Q: The target is a NUDIX hydrolase from Cytophagales.

Target sequence: MKVRPAVVLRQNDSVLLMHYRYGDTDVFALPGGNPDPGEDLEATLERELEEELGISIQVSQLLFCGVVNNGGRREDVLHCVFMGDWLGGDPALNPEHTTARAIVWQPLDTLPDLNLYPNVGEAILDYHAALLPTAYLGYIDQPFF

Starting minibinder sequence: SFAGFTEAERQAKIAELQVDLVDFQANAVKQYNSKKSDADMVYEVLLNKIKETKEQLAELYAM

A: Every structure and binding change here is a computational prediction, not an observation.

Q: What happens with aspartate in place of the binder's Met41?

A: It is computed to be strongly unfavorable. Met41 rests against the target's Tyr20, Val27 and Tyr117, whereas the variant has no reliable pose. A short, charged side chain probably suits this largely nonpolar patch poorly.

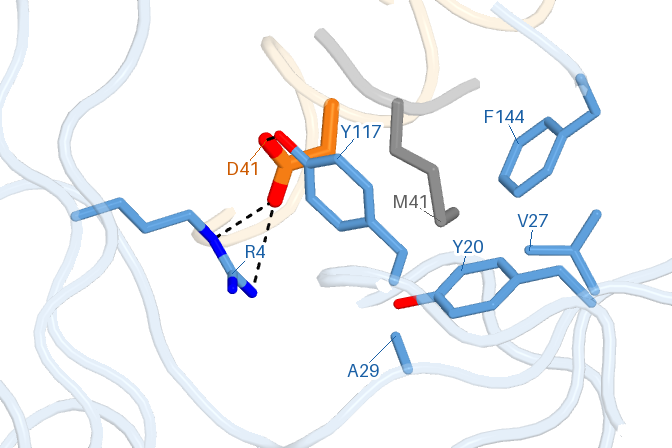
Aspartate (orange) in place of Met41 (gray), with target residues in blue, including Tyr20, Val27 and Tyr117. The close-ups each come from a single predicted structure, whose polar contacts are dashed; the discussion ignores those that don't recur across predictions.

Q: How about glutamate in place of Asn27, proline in place of Asp38 and aspartate in place of Glu44?

A: That variant is far inferior by the score and cannot be placed confidently. Asn27 only grazes the target, but Asp38 hydrogen-bonds to its Tyr20, Thr98 and Thr99, and Glu44 pairs with its Arg73. Proline cannot make those side-chain bonds, though its effect is not isolated.

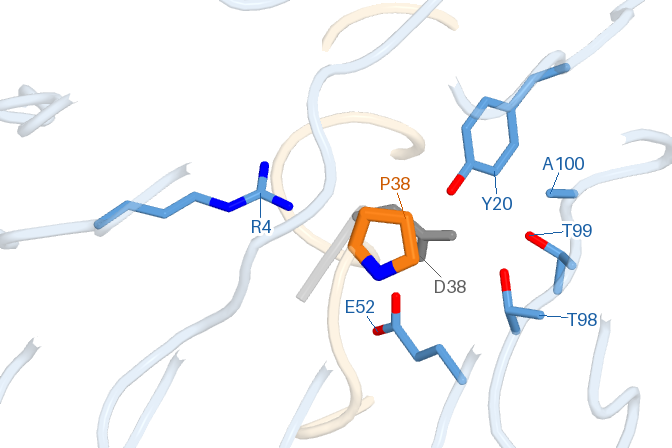
Proline in place of Asp38, with target Tyr20, Thr98 and Thr99.

Q: And glycine in place of Lys35, glutamate in place of Ser37 and leucine in place of Asp40?

A: Together they are computed to be unfavorable. Gly35 loses a faint contact with target Asn34. Glu37 hydrogen-bonds to that asparagine, but gives up serine's bond to target Glu52 and approaches the like-charged target Glu48. Leu40 still touches target Arg74 but forfeits salt bridges to it and Lys2. Poorer charge matching may be responsible.

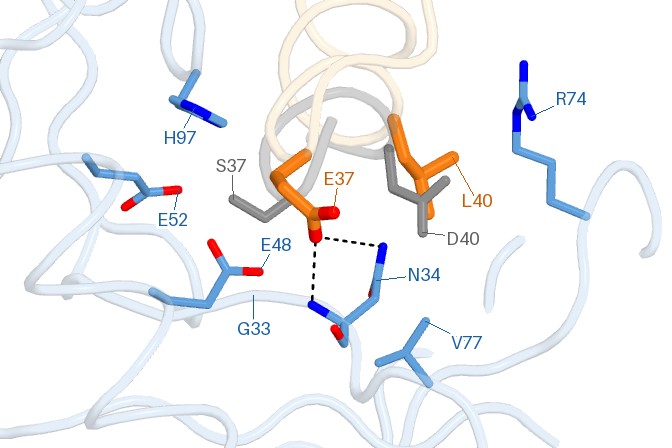
Glutamate in place of Ser37 and leucine in place of Asp40, with target Asn34, Glu48, Glu52 and Arg74.

Q: What of aspartate in place of Gln31, leucine in place of Asp40 and tyrosine in place of Lys49?

A: By the score this is far inferior, with no dependable pose. Gln31 is peripheral, but Asp40 forms salt bridges with target Lys2 and Arg74, and Lys49 with target Asp24. Removing both charges plausibly hurts.

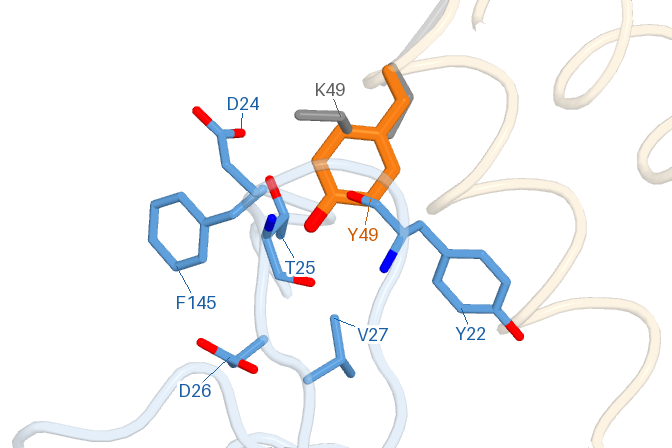
Tyrosine in place of Lys49, overlaid on the earlier design's pose, with target Tyr22, Asp24 and Thr25.

Q: What comes of tryptophan in place of Lys36, tyrosine in place of Ala39 and serine in place of Asn48?

A: The set is computed to be unfavorable. Trp36 exchanges contacts with target Pro95 and His97 for Thr99, while Tyr39 leans on target Arg74. Ser48 bonds to the backbone of target Phe145, losing asparagine's bond and packing with neighboring Phe144. The new contacts apparently do not repay the losses.

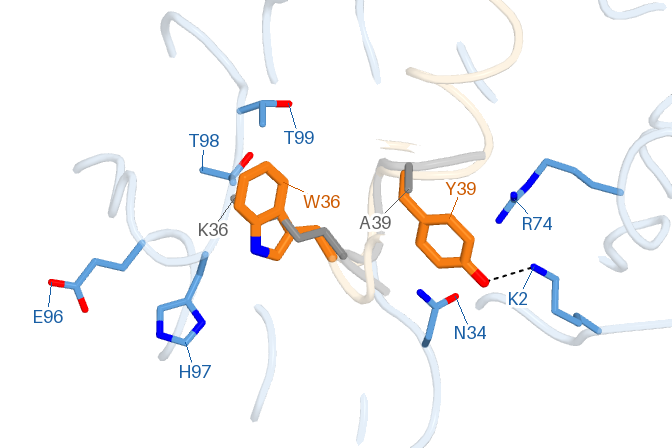
Tryptophan in place of Lys36 and tyrosine in place of Ala39, with target Arg74, His97 and Thr99.

Q: How does isoleucine in place of Met41 fare?

A: It is far inferior by the score, and no trustworthy pose emerges. Being nonpolar is evidently not enough here. Isoleucine branches near the backbone and may lack methionine's reach toward target Tyr20, Val27 and Tyr117.

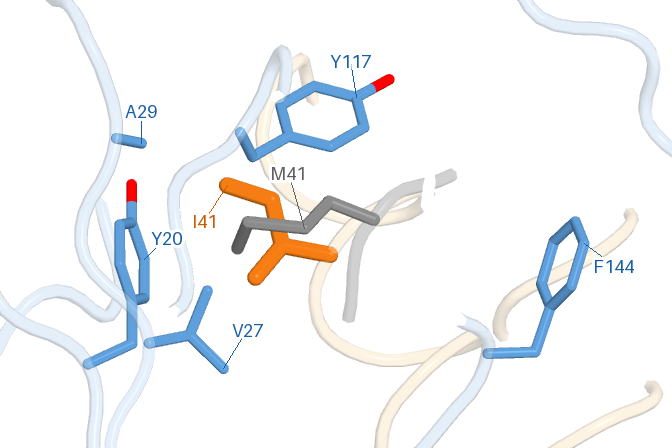
Isoleucine in place of Met41, with target Tyr20, Val27 and Tyr117.

Q: And phenylalanine in place of Asp38, isoleucine in place of Val45 and glutamine in place of Leu47?

A: This round is computed to be unfavorable. Phenylalanine cannot supply Asp38's hydrogen bonds, and isoleucine might crowd valine's seat against target Tyr22, Val27 and Phe144. Leu47 only brushes target Arg73. With the pose uncertain, the cause stays open.

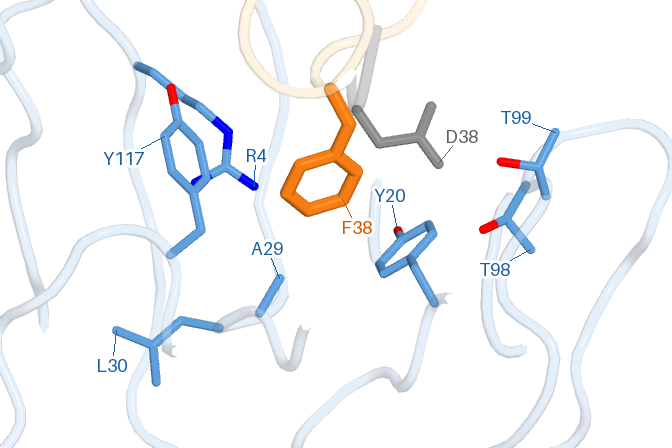
Phenylalanine in place of Asp38, with target Tyr20, Thr98 and Thr99.

Q: What about leucine in place of Asp38 with aspartate in place of Glu44?

A: The pair is about level by the score, so the starting design remains the current lead. Leu38 trades hydrogen bonds for nonpolar contact with target Tyr20, Ala29 and Tyr117, while Asp44 keeps the salt bridge to target Arg73. The binder's loop loses bonds to target Pro95 and Glu52, so gains and losses may cancel.

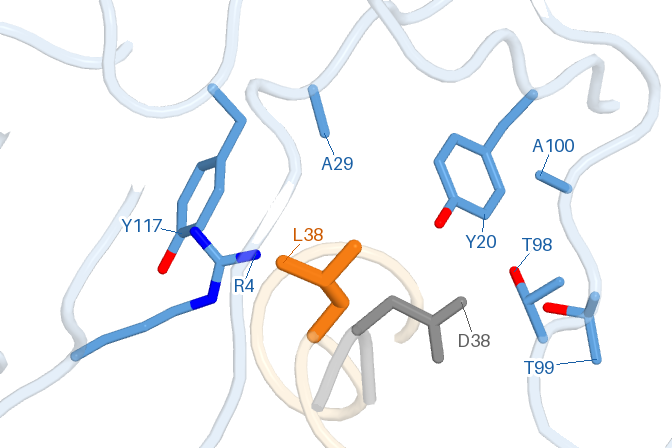
Leucine in place of Asp38, with target Tyr20, Ala29 and Tyr117.

Q: What does glutamate in place of Asp40 do?

A: It is computed to be favorable, and this variant becomes the current lead. Glu40 keeps the salt bridge to target Lys2, while the bridge to target Arg74 gives way to a backbone hydrogen bond. The binder's Lys36 also gains contact with target Thr98. The longer side chain may position the same charge more comfortably.

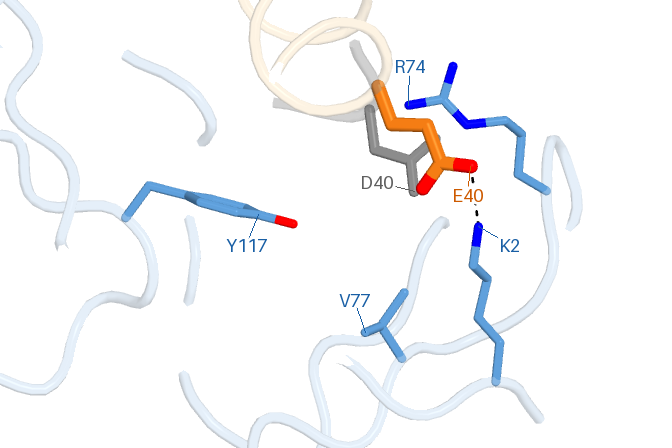
Glutamate in place of Asp40, with target Lys2 and Arg74.

Q: On that design, what about leucine in place of Lys36 and tryptophan in place of Met41?

A: The result is superior by the score, and both substitutions carry forward. Leu36 loses the bond to target Pro95 but stays against His97 and Thr98. Trp41 reaches target Val27 and Ala29 as well as Tyr20 and Tyr117. Fuller coverage of that patch could help, but either substitution might account for the gain.

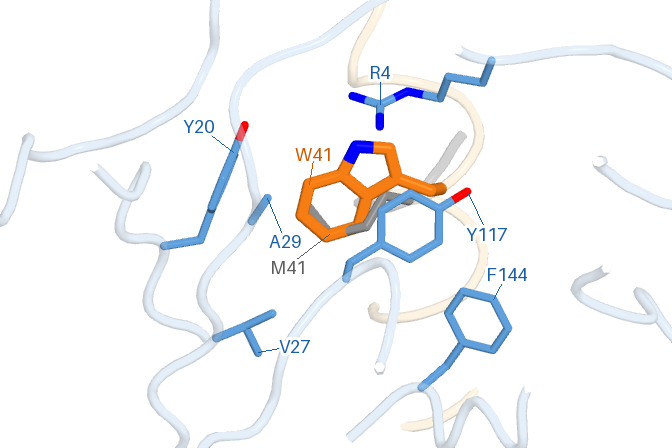
Tryptophan in place of Met41, with target Tyr20, Val27, Ala29 and Tyr117.

Q: And methionine in place of Trp41, phenylalanine in place of Glu44 and arginine in place of Asn48?

A: This combination is computed to be favorable and becomes the current lead. Phe44 gives up salt bridges to target Arg73 and Arg74 but lies against both, along with Asn70 and Phe145. Arg48 settles on target Phe144 and Phe145, which asparagine hardly reached. Met41 exchanges target Val27 and Ala29 for Phe145. Shared packing around that ring is a plausible explanation.

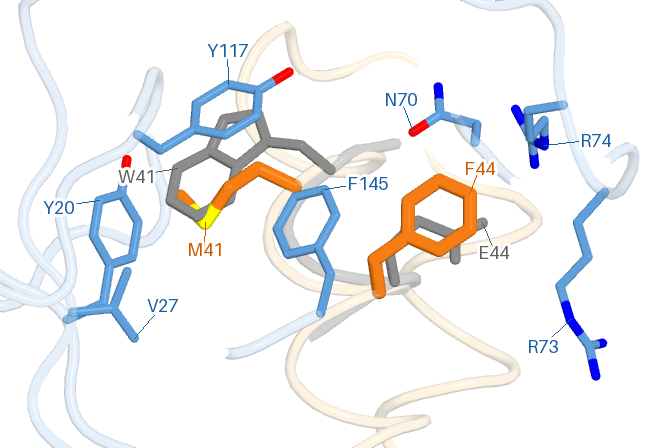
Methionine in place of Trp41 and phenylalanine in place of Glu44, with target Tyr20, Arg73, Arg74 and Phe145.

Q: How does asparagine in place of Leu36 compare?

A: It is computed to be roughly neutral, so leucine stays. Asn36 touches target His97 but not Thr98, and the binder's Asp38 loses a hydrogen bond to target Thr99. Position 36 does not appear to require a nonpolar side chain.

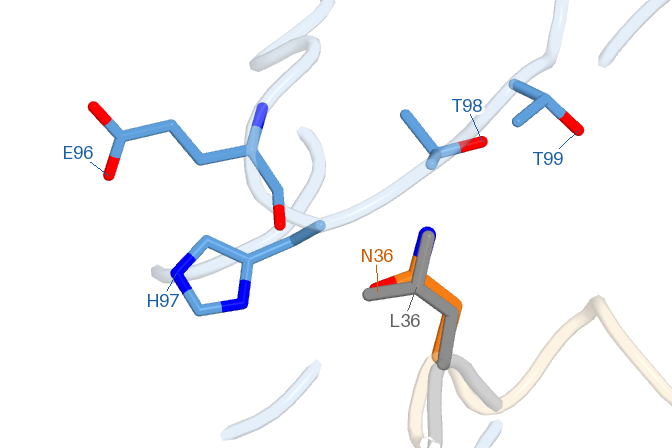
Asparagine in place of Leu36, with target His97, Thr98 and Thr99.

Q: What of leucine in place of Asp38 and tryptophan in place of both Phe44 and Leu47?

A: By the score, that is far inferior. Leu38 again swaps hydrogen bonds for packing, and both tryptophans keep their predecessors' partners, but the binder's Val45 and Arg48 lose target Phe145. Since Leu38 is tolerated in an earlier pairing, the bulky rings may be disturbing the fit, though this round cannot separate the effects.

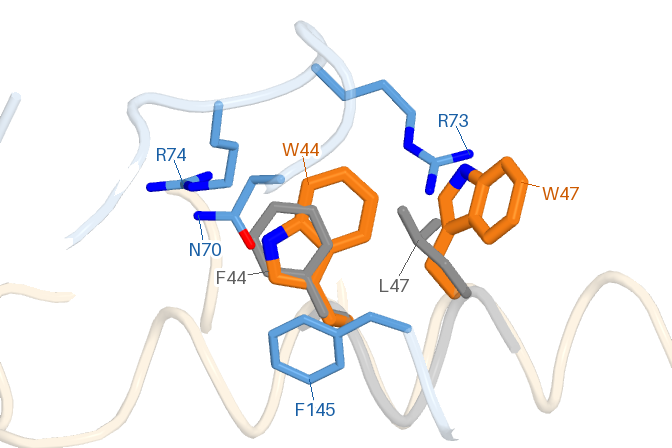
Tryptophan in place of both Phe44 and Leu47, with target Asn70, Arg73, Arg74 and Phe145.

Q: And tryptophan in place of Met41 with tyrosine in place of Phe44?

A: The pair is computed to be unfavorable. Trp41 regains target Val27 and Ala29 but leaves Phe145. Tyr44 bonds to the backbone of target Arg74 and loses Arg73, while the binder's Glu40 loses its bond to target Asn70. Tryptophan belongs to an earlier favorable pair, so its value may depend on its neighbors, or tyrosine may carry the cost.

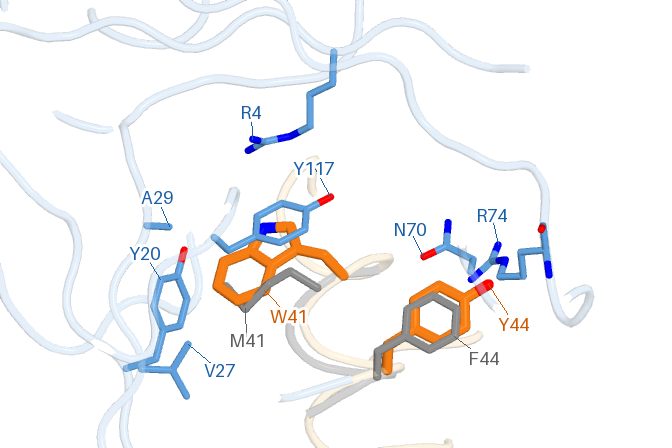
Tryptophan in place of Met41 and tyrosine in place of Phe44, with target Val27, Ala29, Asn70 and Arg74.

Q: What happens with threonine in place of Val45 and tyrosine in place of Leu47?

A: They are computed to be strongly unfavorable. Val45 nestles among target Tyr22, Val27, Phe144 and Phe145, and threonine keeps only Tyr22. Tyr47 adds a hydrogen bond to target Arg73, so the likelier problem is threonine's hydroxyl in a nonpolar seat.

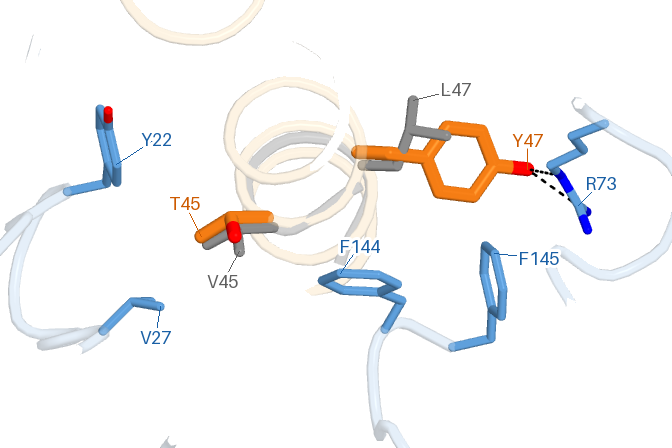
Threonine in place of Val45 and tyrosine in place of Leu47, with target Tyr22, Val27, Arg73 and Phe144.

Q: How about glutamine in place of Leu36, aspartate in place of Met41 and methionine in place of Phe44?

A: The variant is far inferior by the score and lacks a reliable pose. It replaces the leucine beside target His97 and Thr98, plus side chains resting on target Phe145. Asp41 is the main suspect, being strongly unfavorable alone in the starting design.

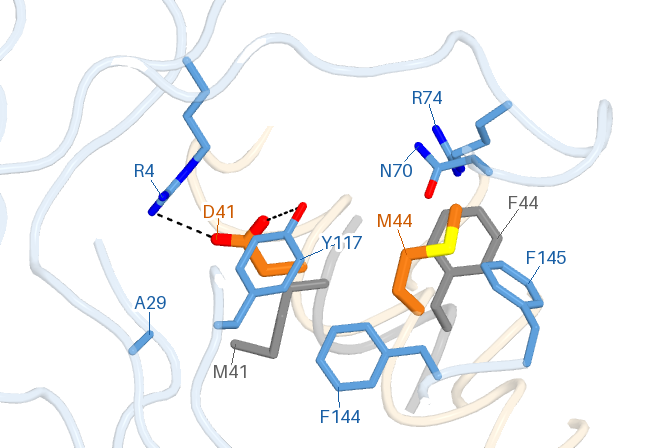
Methionine in place of Phe44 and aspartate in place of Met41, with target Arg74, Tyr117 and Phe145.

Q: Which design ranks highest overall?

A: The current lead, which is far superior to the start by the score and has a confidently predicted interface. It carries leucine in place of Lys36, glutamate in place of Asp40, phenylalanine in place of Glu44 and arginine in place of Asn48.

Its sequence: SFAGFTEAERQAKIAELQVDLVDFQANAVKQYNSKLSDAEMVYFVLLRKIKETKEQLAELYAM

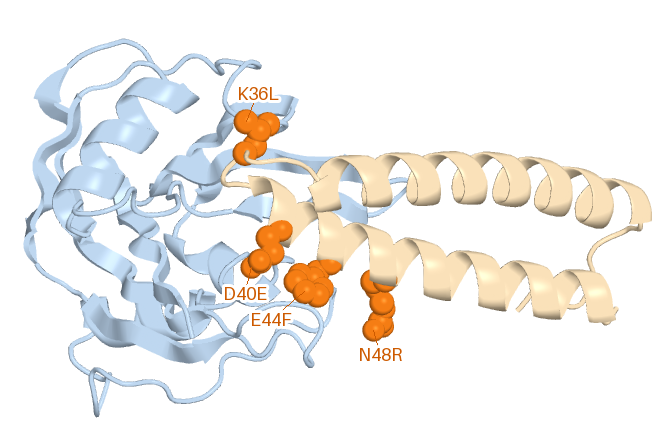
The whole final complex, with the target pale blue, the binder pale orange and side chains that differ from the start as orange spheres.

Q: What does this target want from a binder?

A: The predictions favor a nonpolar core on the binder's second helix: a long Met41 reaching target Tyr20 and Tyr117, a compact Val45 against target Tyr22 and Val27, and an aromatic Phe44 beside target Arg73 and Arg74. Together with the long Arg48, these all meet target Phe145.

Around that core, they favor matched polar groups: Ser37 bonding to target Glu52, Asp38 to target Tyr20, Thr98 and Thr99, Glu40 pairing with target Lys2 and Arg74, and Lys49 with target Asp24. Binder position 36 accepts leucine or asparagine, and position 38 tolerates leucine in one setting.

The clearest things to avoid are aspartate and isoleucine at binder position 41. Less certainly, since these substitutions come in groups, the predictions disfavor a polar residue at 45, an acid at 37, losing the charges at 40 and 49, and larger rings at 44 and 47.